Designing a minibinder for a beta-hydroxyacyl-ACP dehydratase

A histidine, set between a proline and an arginine in a loop, marks this site on beta-hydroxyacyl-ACP dehydratase, a fatty acid synthesis enzyme from an Elusimicrobiota bacterium.

Target sequence: MALKPEDIPVQELLPHRWPAIMIDALLEACPERGVAAKTFRRQDYGLDGDAVCESALVECVAQTTAAFFGYNCRSKPGGSGLGFLAGLSSFSFSRRARVNEPLVIEAQVIRALGPMFIVKGRVLAGQESVAEGEIKIYLQNEKV

Starting binder, 63 residues: SEERKTYEEKNGDVSVTMTLYKENGIRKLDELVIIKGPVPYVAVIPYKDENGEMRLLITEIPQ

The predicted pose of the binder on its target:
Amino acid sequence: MALKPEDIPVQELLPHRWPAIMIDALLEACPERGVAAKTFRRQDYGLDGDAVCESALVECVAQTTAAFFGYNCRSKPGGSGLGFLAGLSSFSFSRRARVNEPLVIEAQVIRALGPMFIVKGRVLAGQESVAEGEIKIYLQNEKV
Amino acid sequence: SEERKTYEEKNGDVSVTMTLYKENGIRKLDELVIIKGPVPYVAVIPYKDENGEMRLLITEIPQ
């Protein structure tokens, strides 16, 4: 029986470390969906004063995606195995998130076509959606 | 009228172009990341430099 995602430190799911890591925990994971938690603190990168920069939230979605991919690949030998060739992100924002505001990051694969994945992302503060968008990722699966 | 700011940053094998703008009153961000090599992970993190200008920190995550 596999460990639940919230029982696995994010450092075991991602190679990212402070100040580059932008999620605190992976809360849920299944083959095509992940949910993560992040609360920005004053010492974190990604801030403009007490506000969270828009691109930091995009990075949260990207790392949530990488984290649930990593969770689903834990039994595979050889580490992560993912090679990124390009990423194209398009997001809309209703407001900026704030320091000390608990955030929930949702990432859902909505299309997988060969080396391309389209991931829908959403960042929630309580019930409020503060950011929504898509990341189109091209992965290199050549490593023979 | 639309406000549009474009940021371009490079670090090693990684290049990033990011555009922040408004469209019909909605704040939007478009970002393109291109990686020219077998780099397993990259992080793109906004920060303010010493002049108060927004920049993008591009870090390659080894392994």
């Amino acid at each position: 029986m596999a460990l639940k995602p919230e029982d696995i430190p994010v450092q075991e799911l991602l190679p990212h470390r402070w100040p580059a890591i932008m999620i605190d925990a992976l809360l849920e994971a299944c083959p095509e969906r992940g949910v993560a938690a992040k609360t920005f603190r004053r010492q974190d990168y990604g801030l403009d004063g007490d506000a969270v920069c828009e691109s930091a939230l995009v990075e949260c979605v990207a790392q949530t995606t990488a984290a649930f991919f990593g969770y689903n690949c834990r039994s595979k030998p050889g580490g992560s195995g993912l090679g990124f060739l390009a990423g194209l992100s398009s997001f809309s924002f209703s407001r900026r998130a704030r320091v000390n505001e608990p955030l929930v990051i949702e990432a859902q694969v909505i299309r997988a076509l060969g080396p391309m994945f389209i991931v829908k992302g959403r960042v929630l503060a309580g019930q409020e959606s503060v950011a929504e968008g898509e990341i189109k990722i091209y992965l290199q699966n050549e490593k023979v | 009228s639309e406000e549009r700011k474009t940021y371009e940053e490079k670090n090693g094998d990684v290049s990033v172009t990011m555009t922040l703008y408004k469209e019909n009153g909605i704040r939007k961000l478009d970002e393109l990341v291109i990686i020219k090599g077998p780099v397993p992970y990259v992080a793109v993190i906004p920060y303010k430099d010493e002049n108060g200008e927004m920049r993008l920190l591009i870090t390659e995550i080894p392994q």

All structures and binding outcomes here are computed, and none has been tested experimentally. The binder's third strand pairs with the target strand spanning L85 to F93, while its fourth runs past the target's H16, E59 and G46. Each variant is made from the template, the best design so far, and compared with it. Substituted residues always belong to the binder, and the partners they touch belong to the target.

The first variant combines R27->Y, V33->M and P46->I. R27 forms a salt bridge with target E54, while V33 and P46 make backbone hydrogen bonds to G87 and G46. What happens to predicted binding?

Prediction: It is greatly impaired. No reliable pose emerges, so contacts cannot identify the cause.

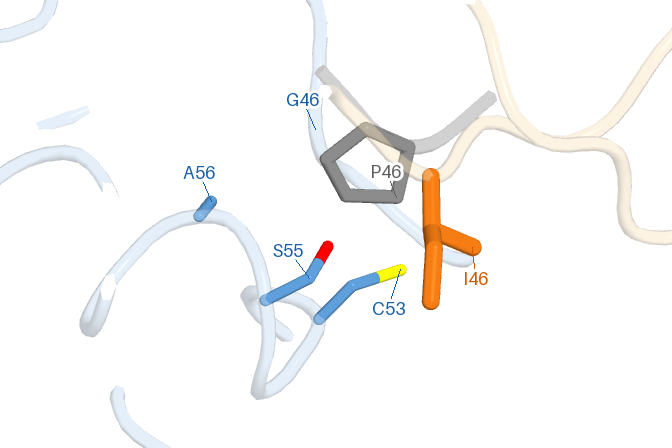
P46->I near target G46, C53, S55 and A56, with the old side chain gray, the new orange and target residues blue. Each close-up shows one of several predicted models, with close polar atoms joined by dashes; the discussion ignores those that don't recur across predictions.

Next come R27->E, E31->R and V44->A. R27 pairs with target E54, and the backbones of E31 and V44 bond to S89 and E59. Is modeled binding weaker or stronger?

Prediction: Much weaker. The binder has no dependable placement, perhaps because E27 repels target E54.

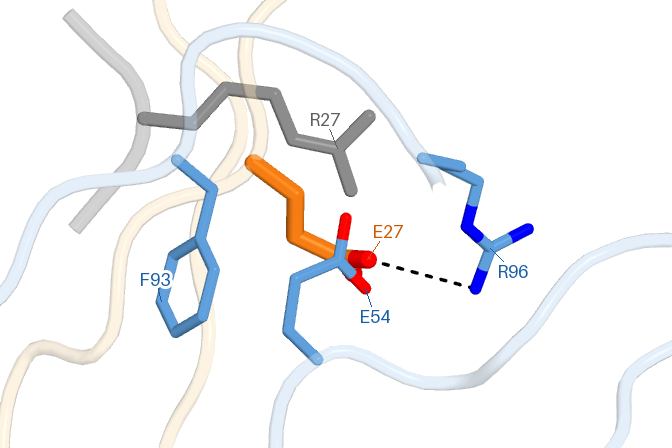
R27->E beside target E54, F93 and R96.

M18 rests on target S55, I26 grazes S92, and A43 lies lightly against H16 and E59. With M18->A, I26->L and A43->K, would the modeled binder hold more firmly?

Prediction: No, less firmly. A18 loses contact, K43 presses against H16 and E59, and binder V44 loses its bond to E59. Lysine may crowd this spot.

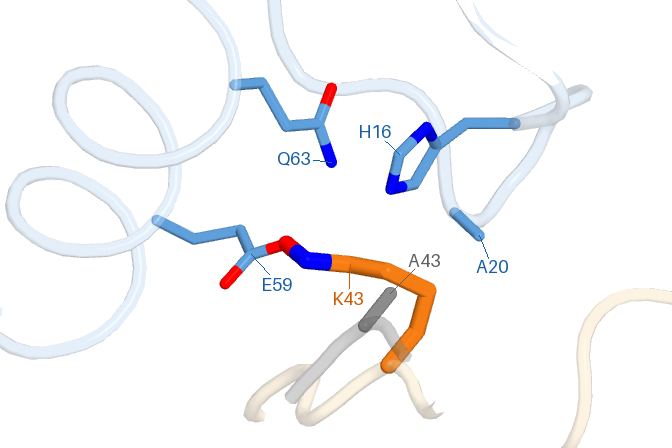
A43->K among target H16, A20, E59 and Q63.

L20 touches target E54, D30 hydrogen-bonds to S90, and I35 lies against F84. Are L20->V, D30->L and I35->L a predicted upgrade?

Prediction: No, a large downgrade. The pose is uncertain. Leucine's side chain cannot replace the bond to S90, which may contribute.

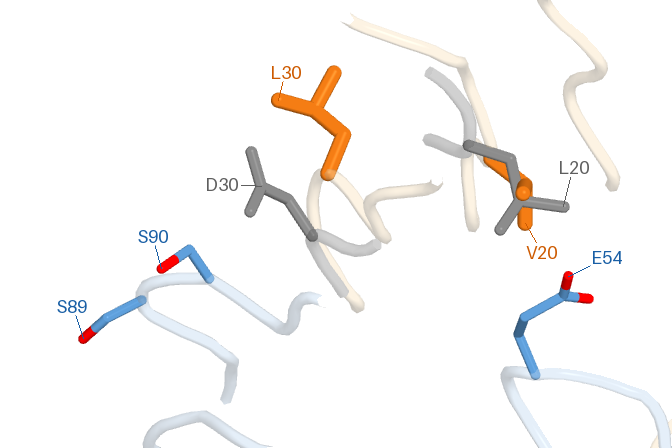
D30->L and L20->V near target E54, S89 and S90.

M18 meets target S55, E31 bonds only to the backbone of S89, and I35 contacts F84 and the backbone of L85. What do M18->Q, E31->R and I35->V do to predicted binding?

Prediction: They improve it, and this variant becomes the template. R31 keeps the backbone bond, touches V58 and forms a salt bridge with E59. V35 fits against F84 and L85, while Q18 only skims S55. Reversing the charge near E59 plausibly helps, although the same substitution appeared in an earlier losing combination.

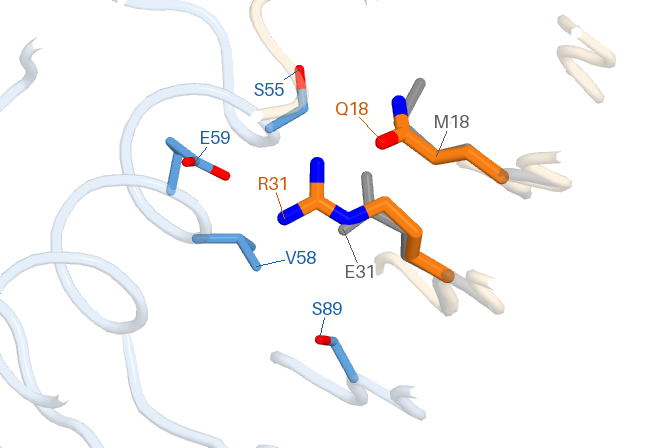
E31->R and M18->Q with target S55, V58, E59 and S89.

E8 has no lasting partner, P40 brushes target F84, and I61 covers P15 and H16. Is modeled binding weaker or stronger with E8->K, P40->G and I61->Y?

Prediction: Much stronger, and all three enter the template. Y61 covers the same pair, K8 remains free, and binder V42 gains a backbone hydrogen bond to H16. Glycine may let the fourth strand settle, and tyrosine may offer a broader surface, but their effects are not separated.

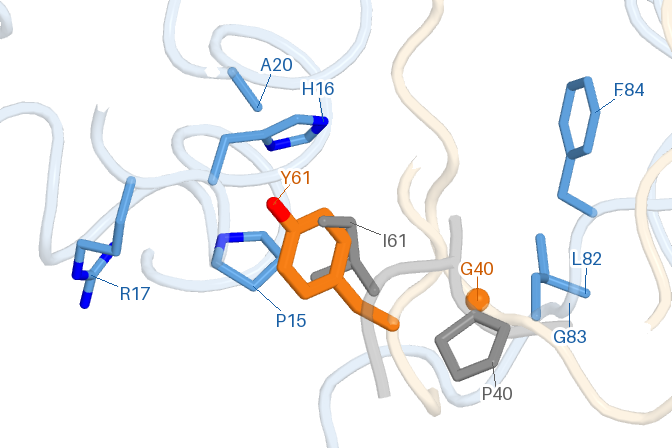
I61->Y and P40->G near target P15, H16, G83 and F84.

L32 rests on target L88, V42 on F84 and Y47 on Y45. Given L32->Y, V42->I and Y47->W, would the modeled grip be firmer?

Prediction: No, far looser. Y32 leaves L88, I42 lacks the backbone bond to H16, and W47 stays on Y45. The added bulk may displace the binder's strands.

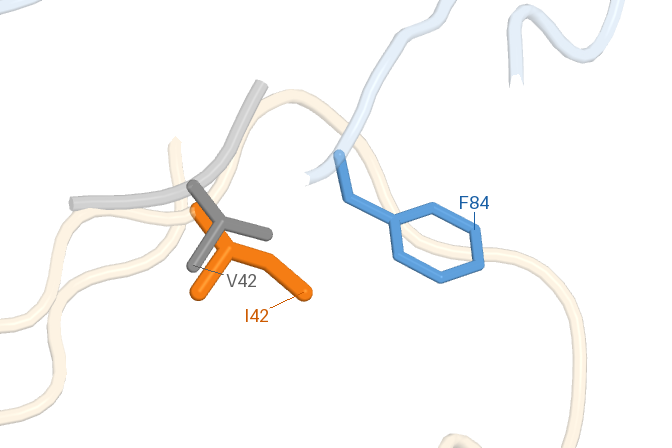
V42->I beside target F84.

K28 touches target S92, V44 bonds through its backbone to E59, and K48 forms a salt bridge with D48. Do K28->M, V44->A and K48->L upgrade predicted binding?

Prediction: No, they downgrade it sharply. The pose shifts and all three positions lose steady contact. Removing the salt bridge is one plausible cause.

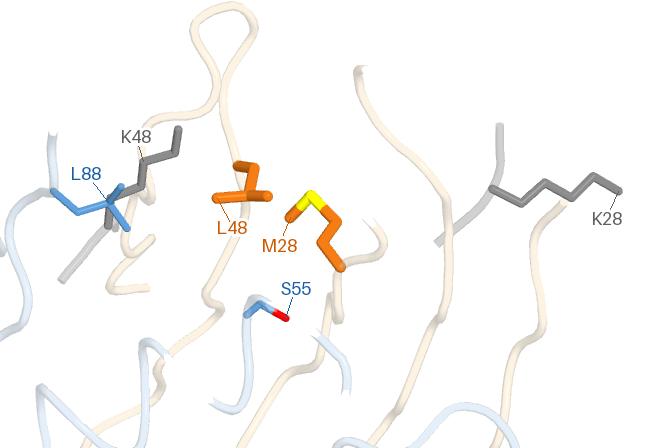
K28->M and K48->L with target S55 and L88, the old binder overlaid on the new pose.

R31 engages target S55, V58, E59 and S89, G37 has no steady partner, and Y61 covers P15 and H16. How do R31->M, G37->K and Y61->L affect predicted binding?

Prediction: They impair it. M31 lacks the salt bridge and pairs with the backbone of L88 instead of S89, suggesting that the strand slips by one residue. L61 retains only P15.

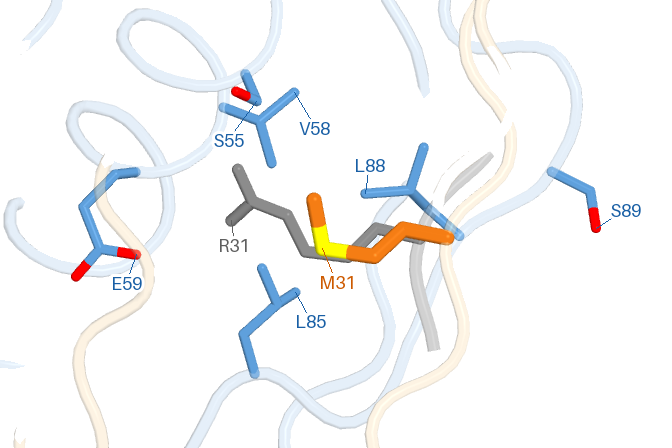
R31->M near target V58, E59, L88 and S89.

L29 nestles among target E54, S55, V58 and F93, L56 grazes S55, and Y61 covers P15 and H16. Is modeled binding weaker or stronger after L29->K, L56->N and Y61->K?

Prediction: Far weaker. K29 loses E54 and V58, and neither N56 nor K61 keeps a steady contact. Lysine probably replaces these hydrophobic surfaces poorly.

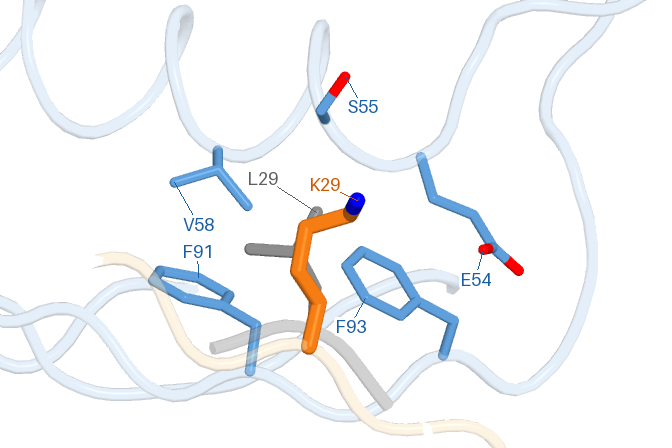
L29->K among target E54, S55, V58, F91 and F93.

R31 pairs with target E59, I45 touches A20, M22, Y45 and E59, and P46 fits among G46, C53, S55 and A56. Would R31->L, I45->F and P46->D tighten the predicted hold?

Prediction: No, they loosen it greatly. F45 reaches more residues and D46 hydrogen-bonds to S55, but L31 shifts to L88. The altered pairing and missing salt bridge may outweigh those gains.

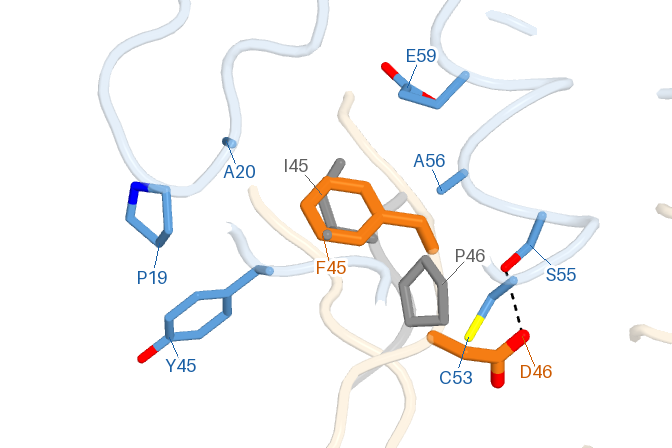
I45->F and P46->D near target A20, Y45, C53 and S55.

L20 skims target E54, V35 lies against F84 and L85, and A43 sits near H16 and E59. Are L20->V, V35->A and A43->V a predicted step up?

Prediction: No, a long step down. With no trustworthy pose, contacts cannot explain why these modest changes cost so much.

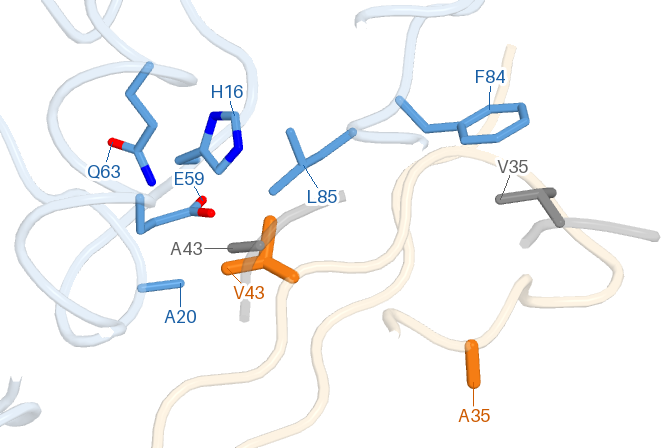
A43->V and V35->A with target H16, E59, F84 and L85.

Q18 and T59 lightly touch target S55 and A20, respectively, while V35 meets F84 and L85. What is the predicted effect of Q18->A, V35->P and T59->V?

Prediction: Essentially none, so the template stays. Proline lacks an amide hydrogen, and position 35 loses its contacts. However, V59 settles on A20, binder Y41 gains L82 and G83, and binder Y61 bonds to R17, possibly compensating.

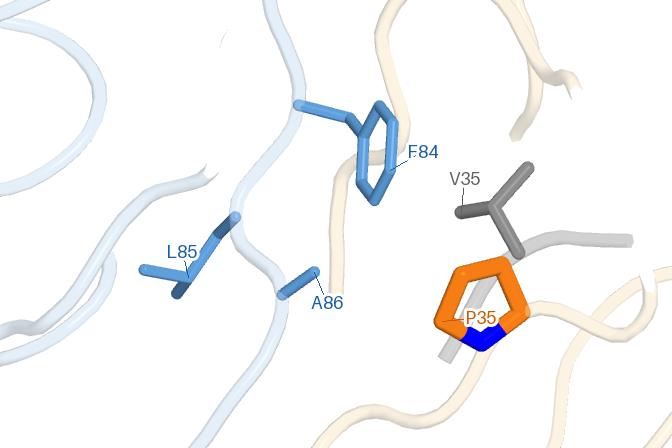
V35->P beside target F84, L85 and A86.

K28 touches target S92, P46 bonds to G46, and L57 leans on Y45. Is modeled binding weaker or stronger with K28->L, P46->T and L57->W?

Prediction: Much weaker. No convincing pose forms, so any blame on the lost proline or bulky tryptophan is conjecture.

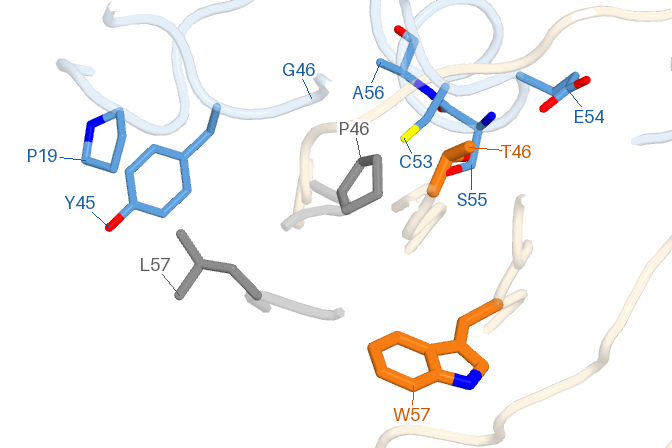
P46->T and L57->W near target Y45, G46 and C53, the variant overlaid on the earlier pose.

R31 pairs with target E59, I34 brushes L85, and G40 skims L82 through F84. Would the modeled binder hold more firmly with R31->M, I34->V and G40->P?

Prediction: No, far less firmly. M31 moves to L88, V34 has no steady partner, and binder D30 loses its bond to S90. The strand appears to slip again, and proline may add strain.

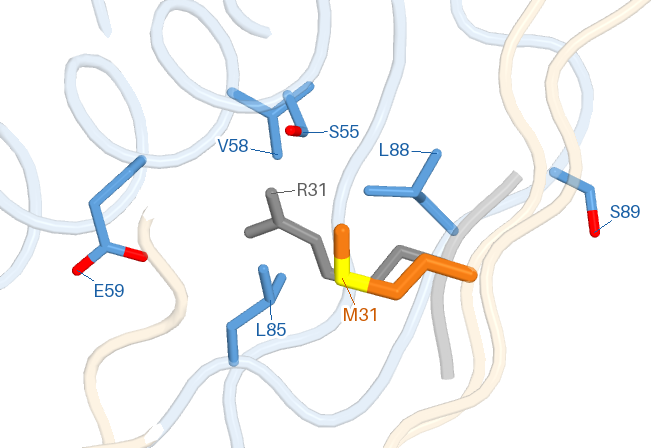
R31->M with target S55, E59, L88 and S89.

R31 engages target E59, V42 rests on F84, and P46 bonds to G46. Do R31->M, V42->D and P46->R make a predicted upgrade?

Prediction: No, a severe downgrade. M31 pairs with L88, D42 leaves F84, and R46 loses G46. Charged groups seem ill suited to the spaces that valine and proline fill.

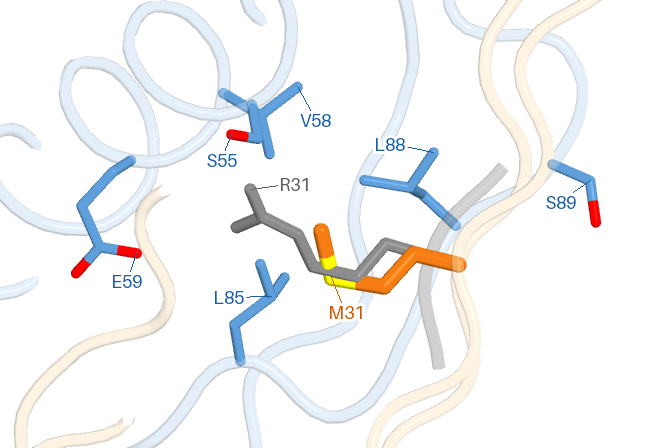
R31->M beside target V58, E59, L85 and L88.

R31 pairs with target E59, L32 touches L88, and Y41 lies against L14, P15, H16 and A66. What do R31->K, L32->V and Y41->E do to predicted binding?

Prediction: They impair it greatly. K31 makes no salt bridge, V32 leaves L88, and E41 trades L14 and A66 for L82 and G83. Positive charge alone may be insufficient at position 31, though the accompanying substitutions cloud that reading.

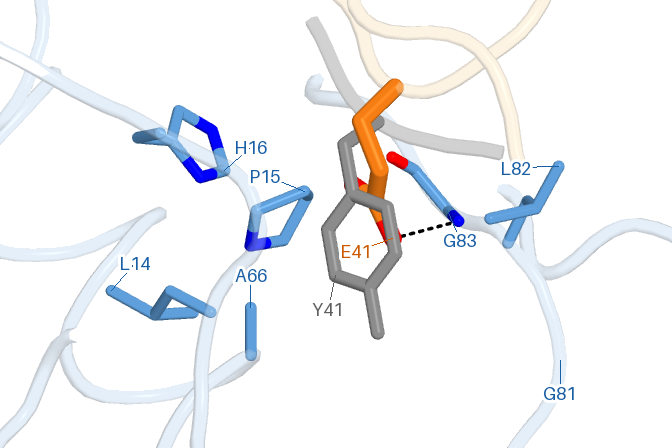
Y41->E among target L14, P15, H16, A66, L82 and G83.

R31 reaches target E59, I45 contacts A20, M22, Y45 and E59, and P46 sits against G46, C53, S55 and A56. Is modeled binding weaker or stronger after R31->Y, I45->L and P46->Y?

Prediction: Far weaker. Y31 shifts to L88, L45 loses E59, and Y46 loses A56. Strand slippage and an oversized ring at position 46 may both contribute.

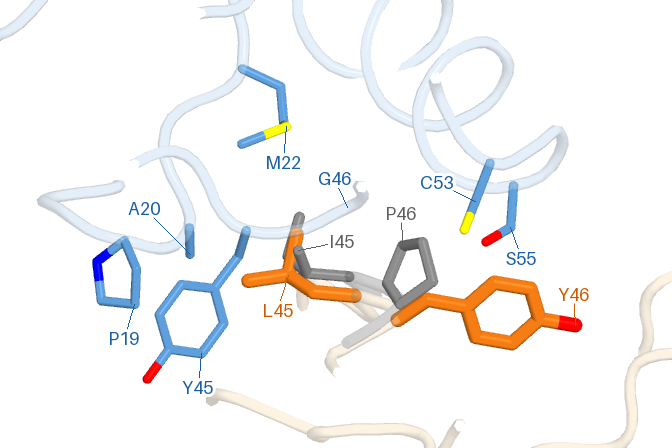
I45->L and P46->Y near target A20, M22, Y45, C53 and S55.

Q18 grazes target S55, P46 bonds to G46, and K48 pairs with D48. Would Q18->T, P46->M and K48->H give a firmer predicted hold?

Prediction: No, a much looser one. The placement is unreliable, but histidine, being mostly uncharged, probably replaces lysine poorly beside D48.

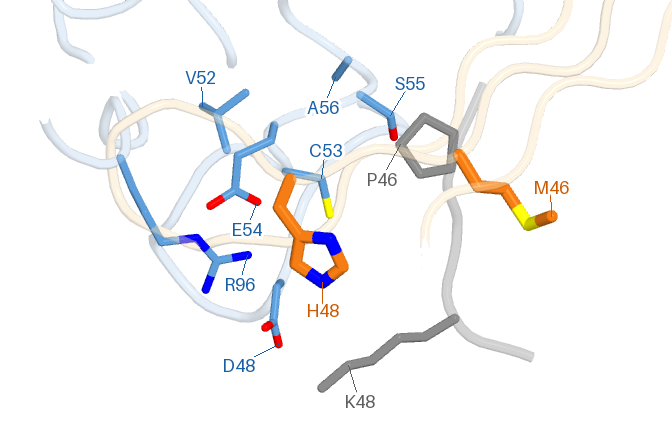
P46->M and K48->H near target D48, C53 and S55, the variant overlaid on the earlier pose.

The best design overall carries E8->K, M18->Q, E31->R, I35->V, P40->G and I61->Y. It has a confidently modeled interface and is predicted to bind far better than the starting binder.

Final sequence: SEERKTYKEKNGDVSVTQTLYKENGIRKLDRLVIVKGPVGYVAVIPYKDENGEMRLLITEYPQ

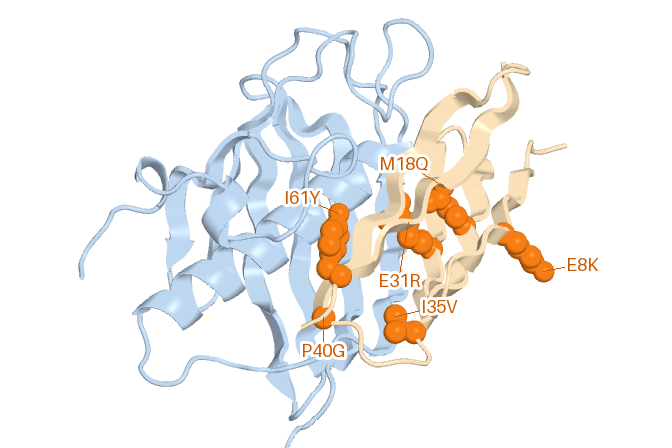
The final complex, with the target pale blue, the binder pale orange and side chains that differ from the start as orange spheres.

The predictions favor a binder strand whose positions 27, 29, 31, 33 and 35 pair with the backbone of target F93, F91, S89, G87 and L85. Along it, they favor leucine at 29 and 32 for packing and aspartate at 30 for the bond to target S90. Binder R27, R31 and K48 supply positive charges opposite target E54, E59 and D48.

On the fourth strand, the favored pattern is glycine at 40, tyrosine at 41, valine at 42, a small residue at 43, isoleucine at 45 and proline at 46. Tyrosines 41 and 61 together cover target P15 and H16.

Because substitutions come in groups, these individual preferences remain inferences. The models argue against replacing R31 or P46, putting charges at hydrophobic positions, and adding bulk that could push the paired strands out of alignment.